# Fitting a nanobody to the helices and strand of a SPOR domain protein

A surface that mixes oily and charged groups poses an awkward chemical problem: a binder must cover the former without stranding the latter away from water. This site, on a SPOR domain-containing protein from an unclassified Symploca, sets leucine-rich helices beside a strand, with arginines on both. The binder is a 125-residue nanobody. All structures and binding effects here come from computation, and none has been tested experimentally.

Target sequence, possibly one domain of the protein: MNELERQVYLQRLCPWCLIKPLPNMQRTVVGRFRTQNDAEGHMRALHSLMPTNNYIVVFDPAPNQGETSL

Starting nanobody: QVQLQESGGGLVQAGGSLRLSCAASGRLFGFISVGWFRQAPGKEREFVATIRILGGDTYYTDSVKGRFTISRDNAKNTVYLQMNSLKPDDTAVYYCAASRVYTDEVSDESIYRYWGQGTQVTVSS

The predicted pose of the binder on its target:
């Protein structure tokens, strides 16, 4: 499985993405989750252990035909 | 770039113990799970154990339950595999692997995108 195929596979499996925004419009992926509840639960747990900047939960599914993903 | 470095492999007699370490170049909290796979000569790589970094839940393949213990030290950014009651069948190259994907399928190799180079464990009779 090449890297593009793996990325699509993981987006289909776990479309909910937890992001930590960084300066200069950069961001880092903290995790991917199957459900919104899991992503938000993980976000709350991280915040309680290590209060930090914003975390955001985004829905980032595999691309559909005719859409640009990512 | 995230790097994982295994250490602690070696030669040990059957019934003995080894402790493997996996040091991460970044914080462990940047991963959902960190665990271990192994590959014996002529066999496919197989899942051994993994730990959820945030909650500490552990998962093991059946053949190592009761003998192996996975743990982590968040302050040292290191995951450990304590291997007791070693058998010749445990002989393999052991790889540390990390995932940023949260699923119930924790043994699915496809969710682990970050891999170390491996450390040899040899168990003699």
């Amino acid at each position: 499985m090449n890297e593009l195929e793996r990325q699509v596979y993981l987006q289909r499996l776990c479309p909910w993405c937890l992001i930590k925004p960084l300066p200069n419009m950069q961001r880092t992926v903290v995790g991917r989750f199957r459900t919104q509840n899991d992503a938000e639960g993980h976000m709350r747990a991280l915040h309680s252990l290590m209060p930090t900047n914003n975390y955001i939960v985004v829905f980032d599914p595999a691309p559909n035909q005719g859409e640009t993903s990512l | 770039q995230v790097q994982l470095q295994e250490s602690g492999g070696g030669l040990v007699q059957a019934g003995g113990s080894l402790r493997l370490s996996c040091a991460a170049s970044g914080r462990l909290f940047g991963f959902i799970s960190v665990g271990w796979f192994r590959q014996a000569p002529g066999k496919e790589r197989e899942f051994v154990a993994t730990i959820r970094i945030l909650g500490g839940d552990t998962y093991y393949t059946d053949s190592v339950k009761g003998r192996f213990t996975i743990s982590r030290d968040n302050a040292k950014n290191t995951v450990y595999l304590q291997m007791n009651s070693l058998k010749p069948d445990d002989t393999a190259v052991y790889y540390c692997a990390a995932s940023r994907v949260y699923t119930d399928e924790v043994s699915d190799e496809s969710i682990y995108r970050y891999w170390g180079q491996g450390t040899q464990v040899t168990v003699s009779s």

Numbering runs sequentially along each chain, without an antibody scheme. Substitutions are always in the nanobody, whose binding loops are CDR1, CDR2 and CDR3. Each mutant is compared with the baseline, the best design up to that point.

## 1. What do F29Q, G30F, T103S and S110E do together?

Prediction: The complex is strongly destabilized, with no reliable binding arrangement. In the baseline, CDR1's F29 rests against target L49 and M50, while G30 grazes target V30. In CDR3, T103 meets target L13, and S110 touches Y9 and makes a backbone hydrogen bond with R6. Putting polar glutamine on an oily patch may be costly, but no substitution is isolated.

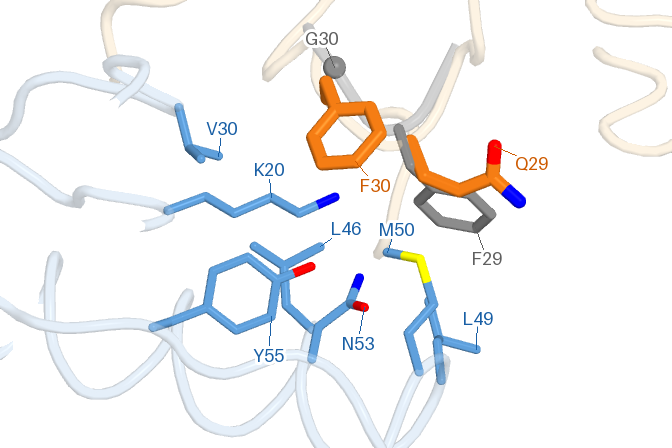
F29Q and G30F near target V30, L46, L49 and M50, with old side chains gray, new ones orange and target residues blue. In every panel, a dashed line is a polar contact in that particular model; only those that persist from model to model count as bonds in the text.

## 2. How do R100K, T103M, D108G and S110I fare?

Prediction: This mutant binds far worse, and its position on the target is uncertain. All of these sites lie in CDR3. In the baseline, R100 pairs backbone to backbone with target R32 on the strand, and D108 hydrogen-bonds to target Y9. Glycine cannot supply that side-chain bond, though the other substitutions could matter as much.

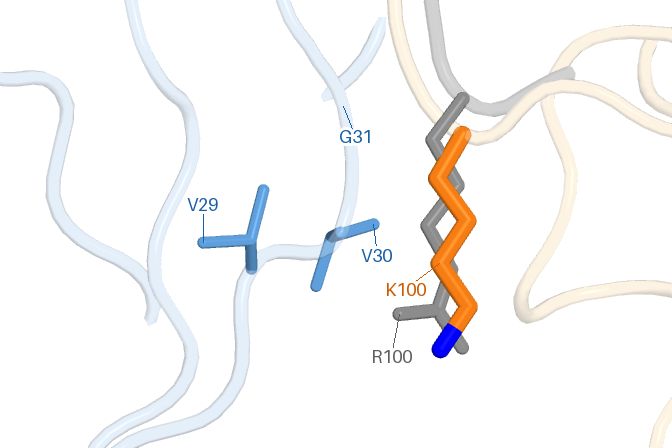
R100K, with the mutant laid onto the earlier pose, beside target V29, V30 and G31.

## 3. What happens with R100W alone?

Prediction: The effect is strongly negative, again leaving no dependable pose. Tryptophan has the same backbone groups that arginine uses to bond with target R32, so its broad, rigid ring may simply fit poorly beside the strand.

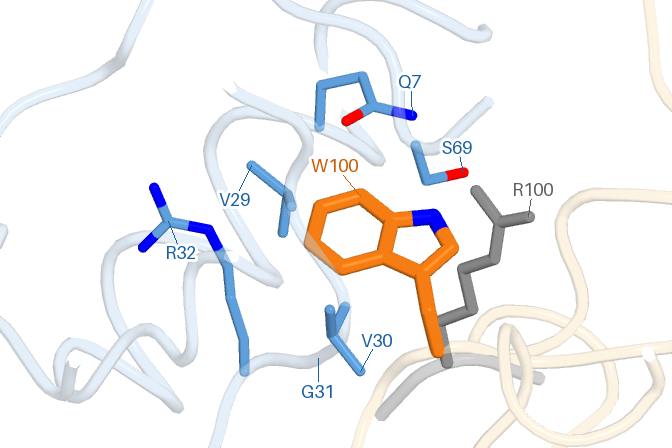
R100W near target V29, V30, G31 and R32.

## 4. What does D108V change?

Prediction: Binding is impaired. Valine cannot replace aspartate's hydrogen bond to target Y9 and finds no lasting partner, while the nanobody adopts a different pose. That polar link probably helps position CDR3.

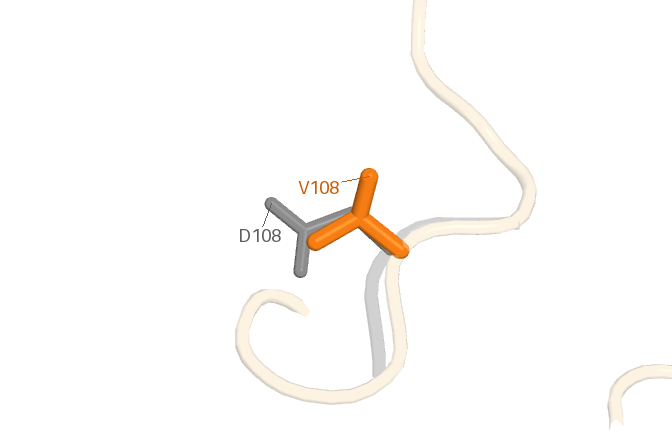
D108V, with the old binder laid onto the new pose and no target residue close enough to draw.

## 5. What about G30L, E105D, V106P and R113E?

Prediction: Binding is essentially unchanged. L30 only brushes target V30, as glycine does, and CDR3 positions 105 and 106 stay clear of the target. R113, also in CDR3, forms a salt bridge with target E3 and lies against R6 and L10, whereas glutamate merely grazes R6. Either those contacts are worth little or the other substitutions compensate.

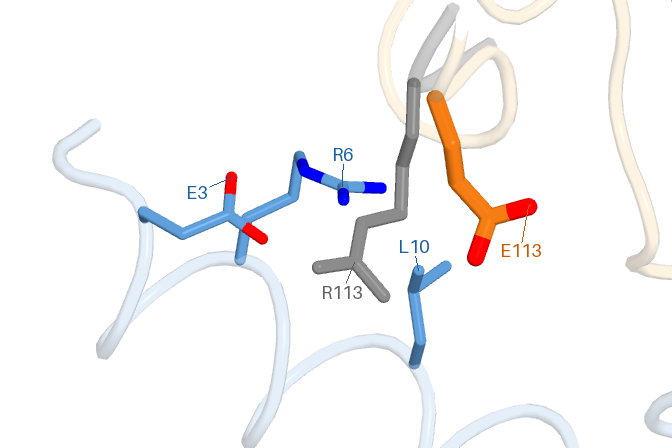
R113E beside target E3, R6 and L10.

## 6. How does S110N affect the complex?

Prediction: It stabilizes the complex, and the mutant becomes the baseline. Asparagine keeps serine's contact with target Y9 and also reaches M1, although the backbone hydrogen bond with R6 is absent from this model. A somewhat larger, neutral polar side chain may cover this spot better.

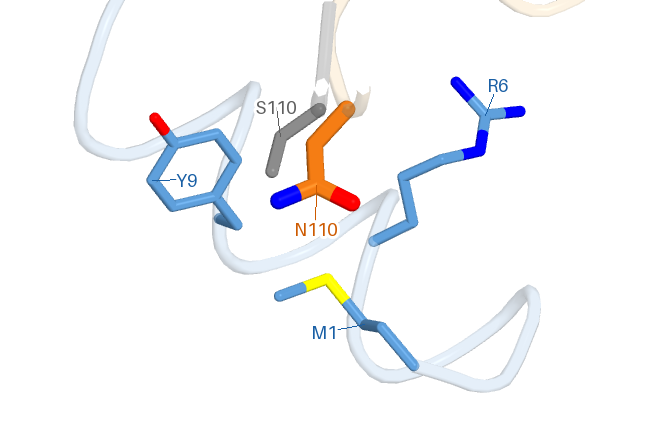
S110N among target M1, R6 and Y9.

## 7. Does L54I make a difference?

Prediction: The mutant binds about as well, so leucine stays. In this baseline, L54 of CDR2 leans on target H42, A45 and L49, along one helix. Isoleucine keeps these contacts and adds L46, suggesting that either hydrophobic shape will serve.

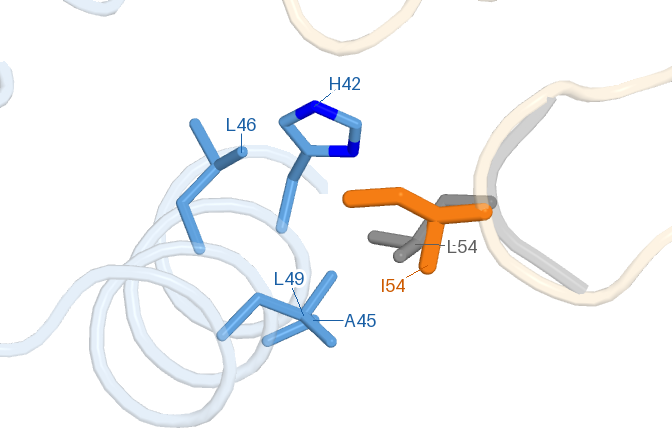
L54I against target H42, A45, L46 and L49.

## 8. What comes of G30L, I32V, R100Q and T103S?

Prediction: The combination binds worse. I32 in CDR1 nestles against target G31, F33 and H42, while the shorter valine only skims V30, G31 and H42. Q100 preserves arginine's contact with target V30 and its hydrogen bonds to the backbones of V29 and R32. L30 and S103 touch the target only lightly. Looser packing at 32 is a plausible but unisolated cause.

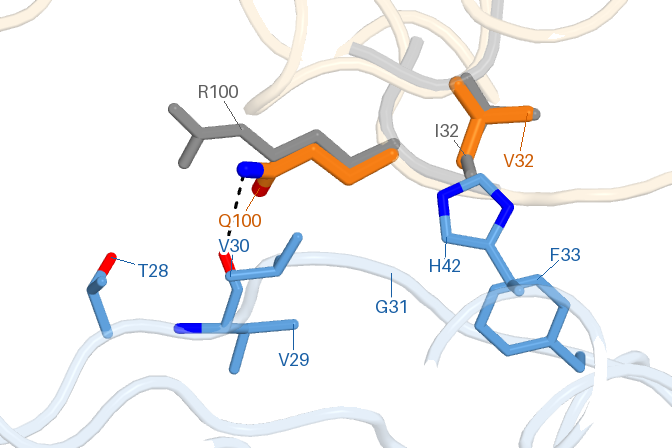
R100Q and I32V near target V29, V30, G31, F33 and H42.

## 9. What is the effect of Y102F?

Prediction: The effect is neutral, and tyrosine is retained. Both CDR3 residues pair with the backbone of target R32 and sit against F33 and D38. The tyrosine hydroxyl therefore seems dispensable.

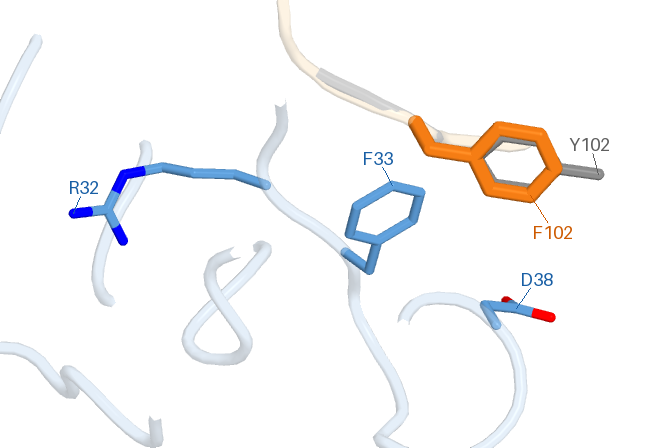
Y102F beside target R32, F33 and D38.

## 10. How does L54Q fare?

Prediction: It greatly destabilizes the complex. The pose shifts, taking position 54 from target H42, A45 and L49 to L10, and binder I32 loses target G31. Since isoleucine is tolerated, the likely problem is a polar amide on a largely nonpolar helix face.

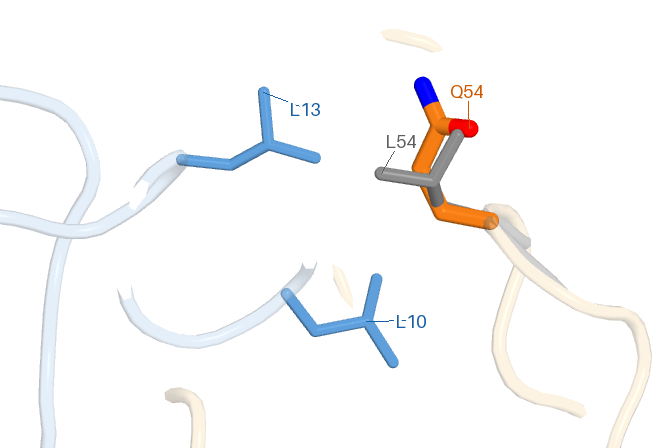
L54Q near target L10 and L13, with the old binder laid onto the new pose.

## 11. What does R113S do?

Prediction: Binding improves, and S113 joins N110 in the baseline. The salt bridge with target E3 gives way to a hydrogen bond with R6, and binder N110 also settles against R6. Removing a positive charge near that arginine may help, although the earlier combination containing R113E shows no net predicted gain.

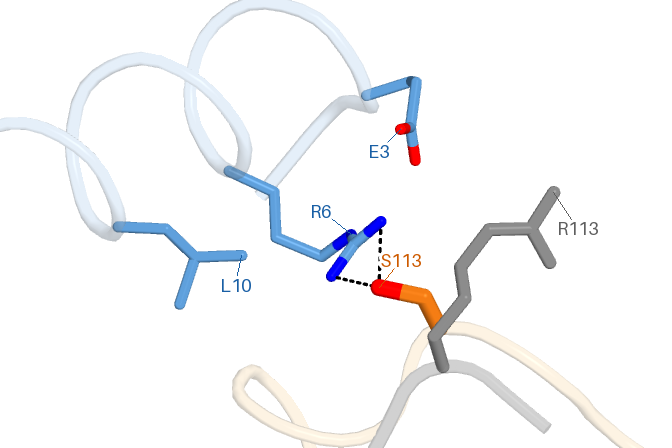
R113S near target E3, R6 and L10.

## 12. How do R100T, Y102W, D108P and N110R combine?

Prediction: Binding is severely impaired. T100 loses the hydrogen bond to target V29, W102 loses contact with D38, and P108 cannot hydrogen-bond to Y9. R110 meets target M1 and Y9 but leaves R6, perhaps through charge repulsion, and binder F29 loses target M50.

There are new contacts too: binder R52 forms a salt bridge with target D38 and a hydrogen bond with H42, and T103 presses closer to target L13. These apparently fail to offset the losses.

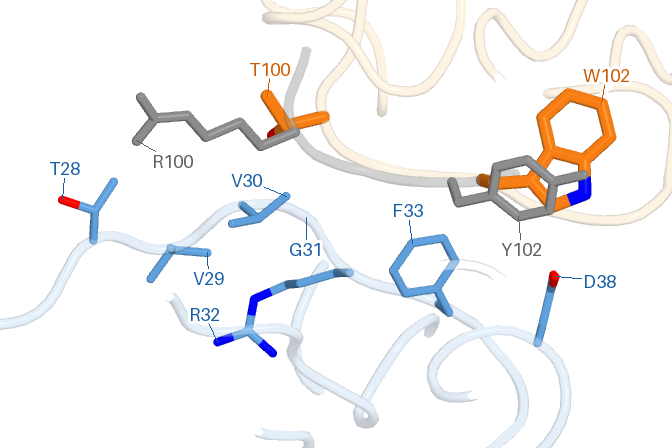
Y102W and R100T along target V29, R32, F33 and D38.

## 13. Does F31L matter?

Prediction: Binding stays about the same, and the baseline stands. F31 in CDR1 has no persistent target partner, and leucine only brushes target V30, consistent with a peripheral position.

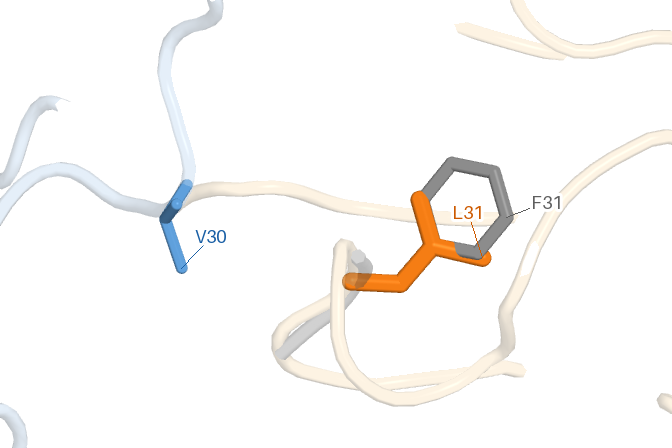
F31L near target V30.

## 14. What follows from F31L, G55S, R100V and S113D?

Prediction: The effect is positive, and all four substitutions enter the baseline. V100 trades arginine's hydrogen bond with target V29 for nonpolar contact with V29 and V30, keeping the backbone pairing with R32. D113 turns serine's hydrogen bond with target R6 into a salt bridge. Binder V101 gains target R32, while L54 loses A45.

L31 again just grazes target V30, and S55 in CDR2, like glycine, makes no lasting contact. Valine's suitability for strands and aspartate's complementary charge are the likeliest explanations, but neither is tested alone.

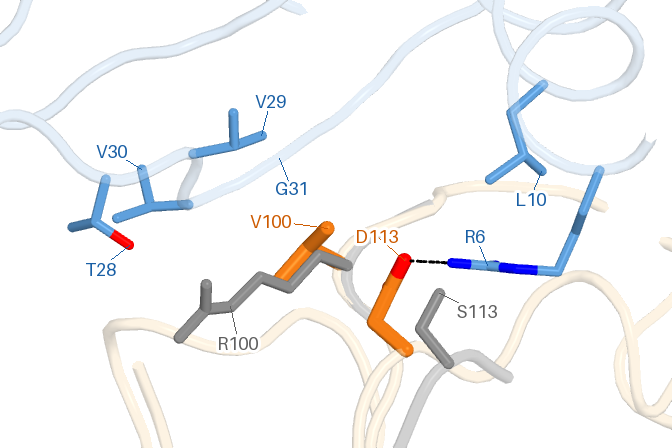
R100V and S113D with target R6, V29 and V30.

## 15. What does T103N bring?

Prediction: The mutant binds worse, even though asparagine contacts target L13 more closely than threonine does. The contacts do not explain this, but an amide may be a poor neighbor for leucine.

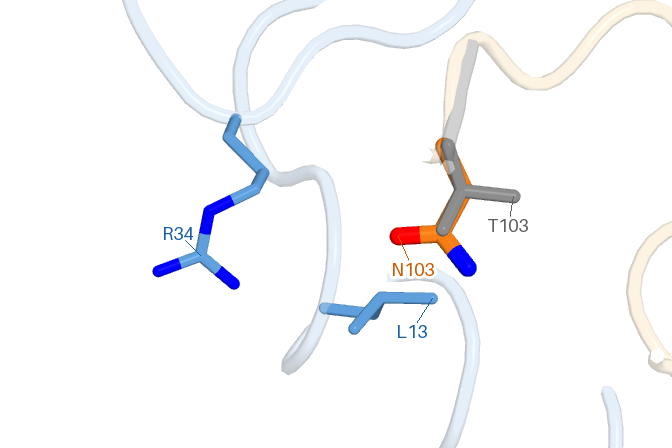
T103N near target L13 and R34.

## 16. What about V100L, V101F, D108P and Y112F?

Prediction: Together they destabilize the complex. L100 keeps the backbone pairing with target R32 but loses V29 and V30. F101 meets the same target residues as valine: L10, C14 and R32. P108 gives up the bond to target Y9, and position 112 of CDR3 grazes R6 either way.

Binder N110 also loses target Y9, while F29 gains L46 and L54 regains A45. Weaker anchoring at the strand and at Y9 may outweigh those additions.

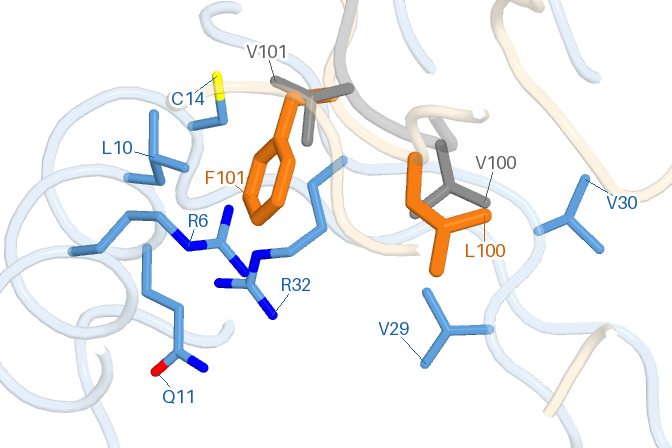
V101F and V100L near target L10, C14, V29, V30 and R32.

## What this target wants

The best design is mutant 14, which carries F31L, G55S, R100V, S110N and R113D relative to the start. It is predicted to bind far better than the starting nanobody, with a confidently modeled interface.

Final sequence: QVQLQESGGGLVQAGGSLRLSCAASGRLFGLISVGWFRQAPGKEREFVATIRILSGDTYYTDSVKGRFTISRDNAKNTVYLQMNSLKPDDTAVYYCAASVVYTDEVSDENIYDYWGQGTQVTVSS

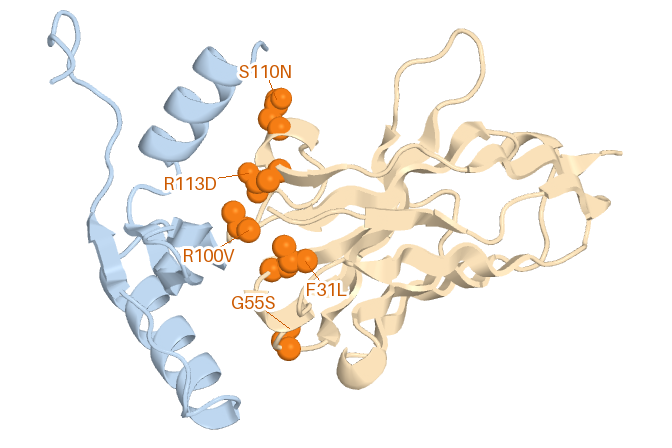
The final complex, with the target pale blue, the binder pale orange and side chains that differ from the start as orange spheres.

At the target strand, the predictions favor backbone pairing of binder positions 100 and 102 with R32. Compact valine at 100 covers target V29 and V30, tyrosine or phenylalanine suits 102, and V101 reaches across to target L10 and C14.

Around the target's H42 helix, they favor hydrophobic side chains: leucine or isoleucine at 54, I32 against target F33 and H42, and F29 against L49 and M50. The evidence for 29 and 32 comes only from contacts and combined substitutions.

Near target R6 and Y9, they favor polar partners: D108 to hydrogen-bond with Y9, asparagine at 110, and serine or aspartate at 113 to engage R6.

The substitutions to avoid, on these predictions, are tryptophan at 100, glutamine at 54, asparagine at 103 and those that remove D108's hydrogen bond.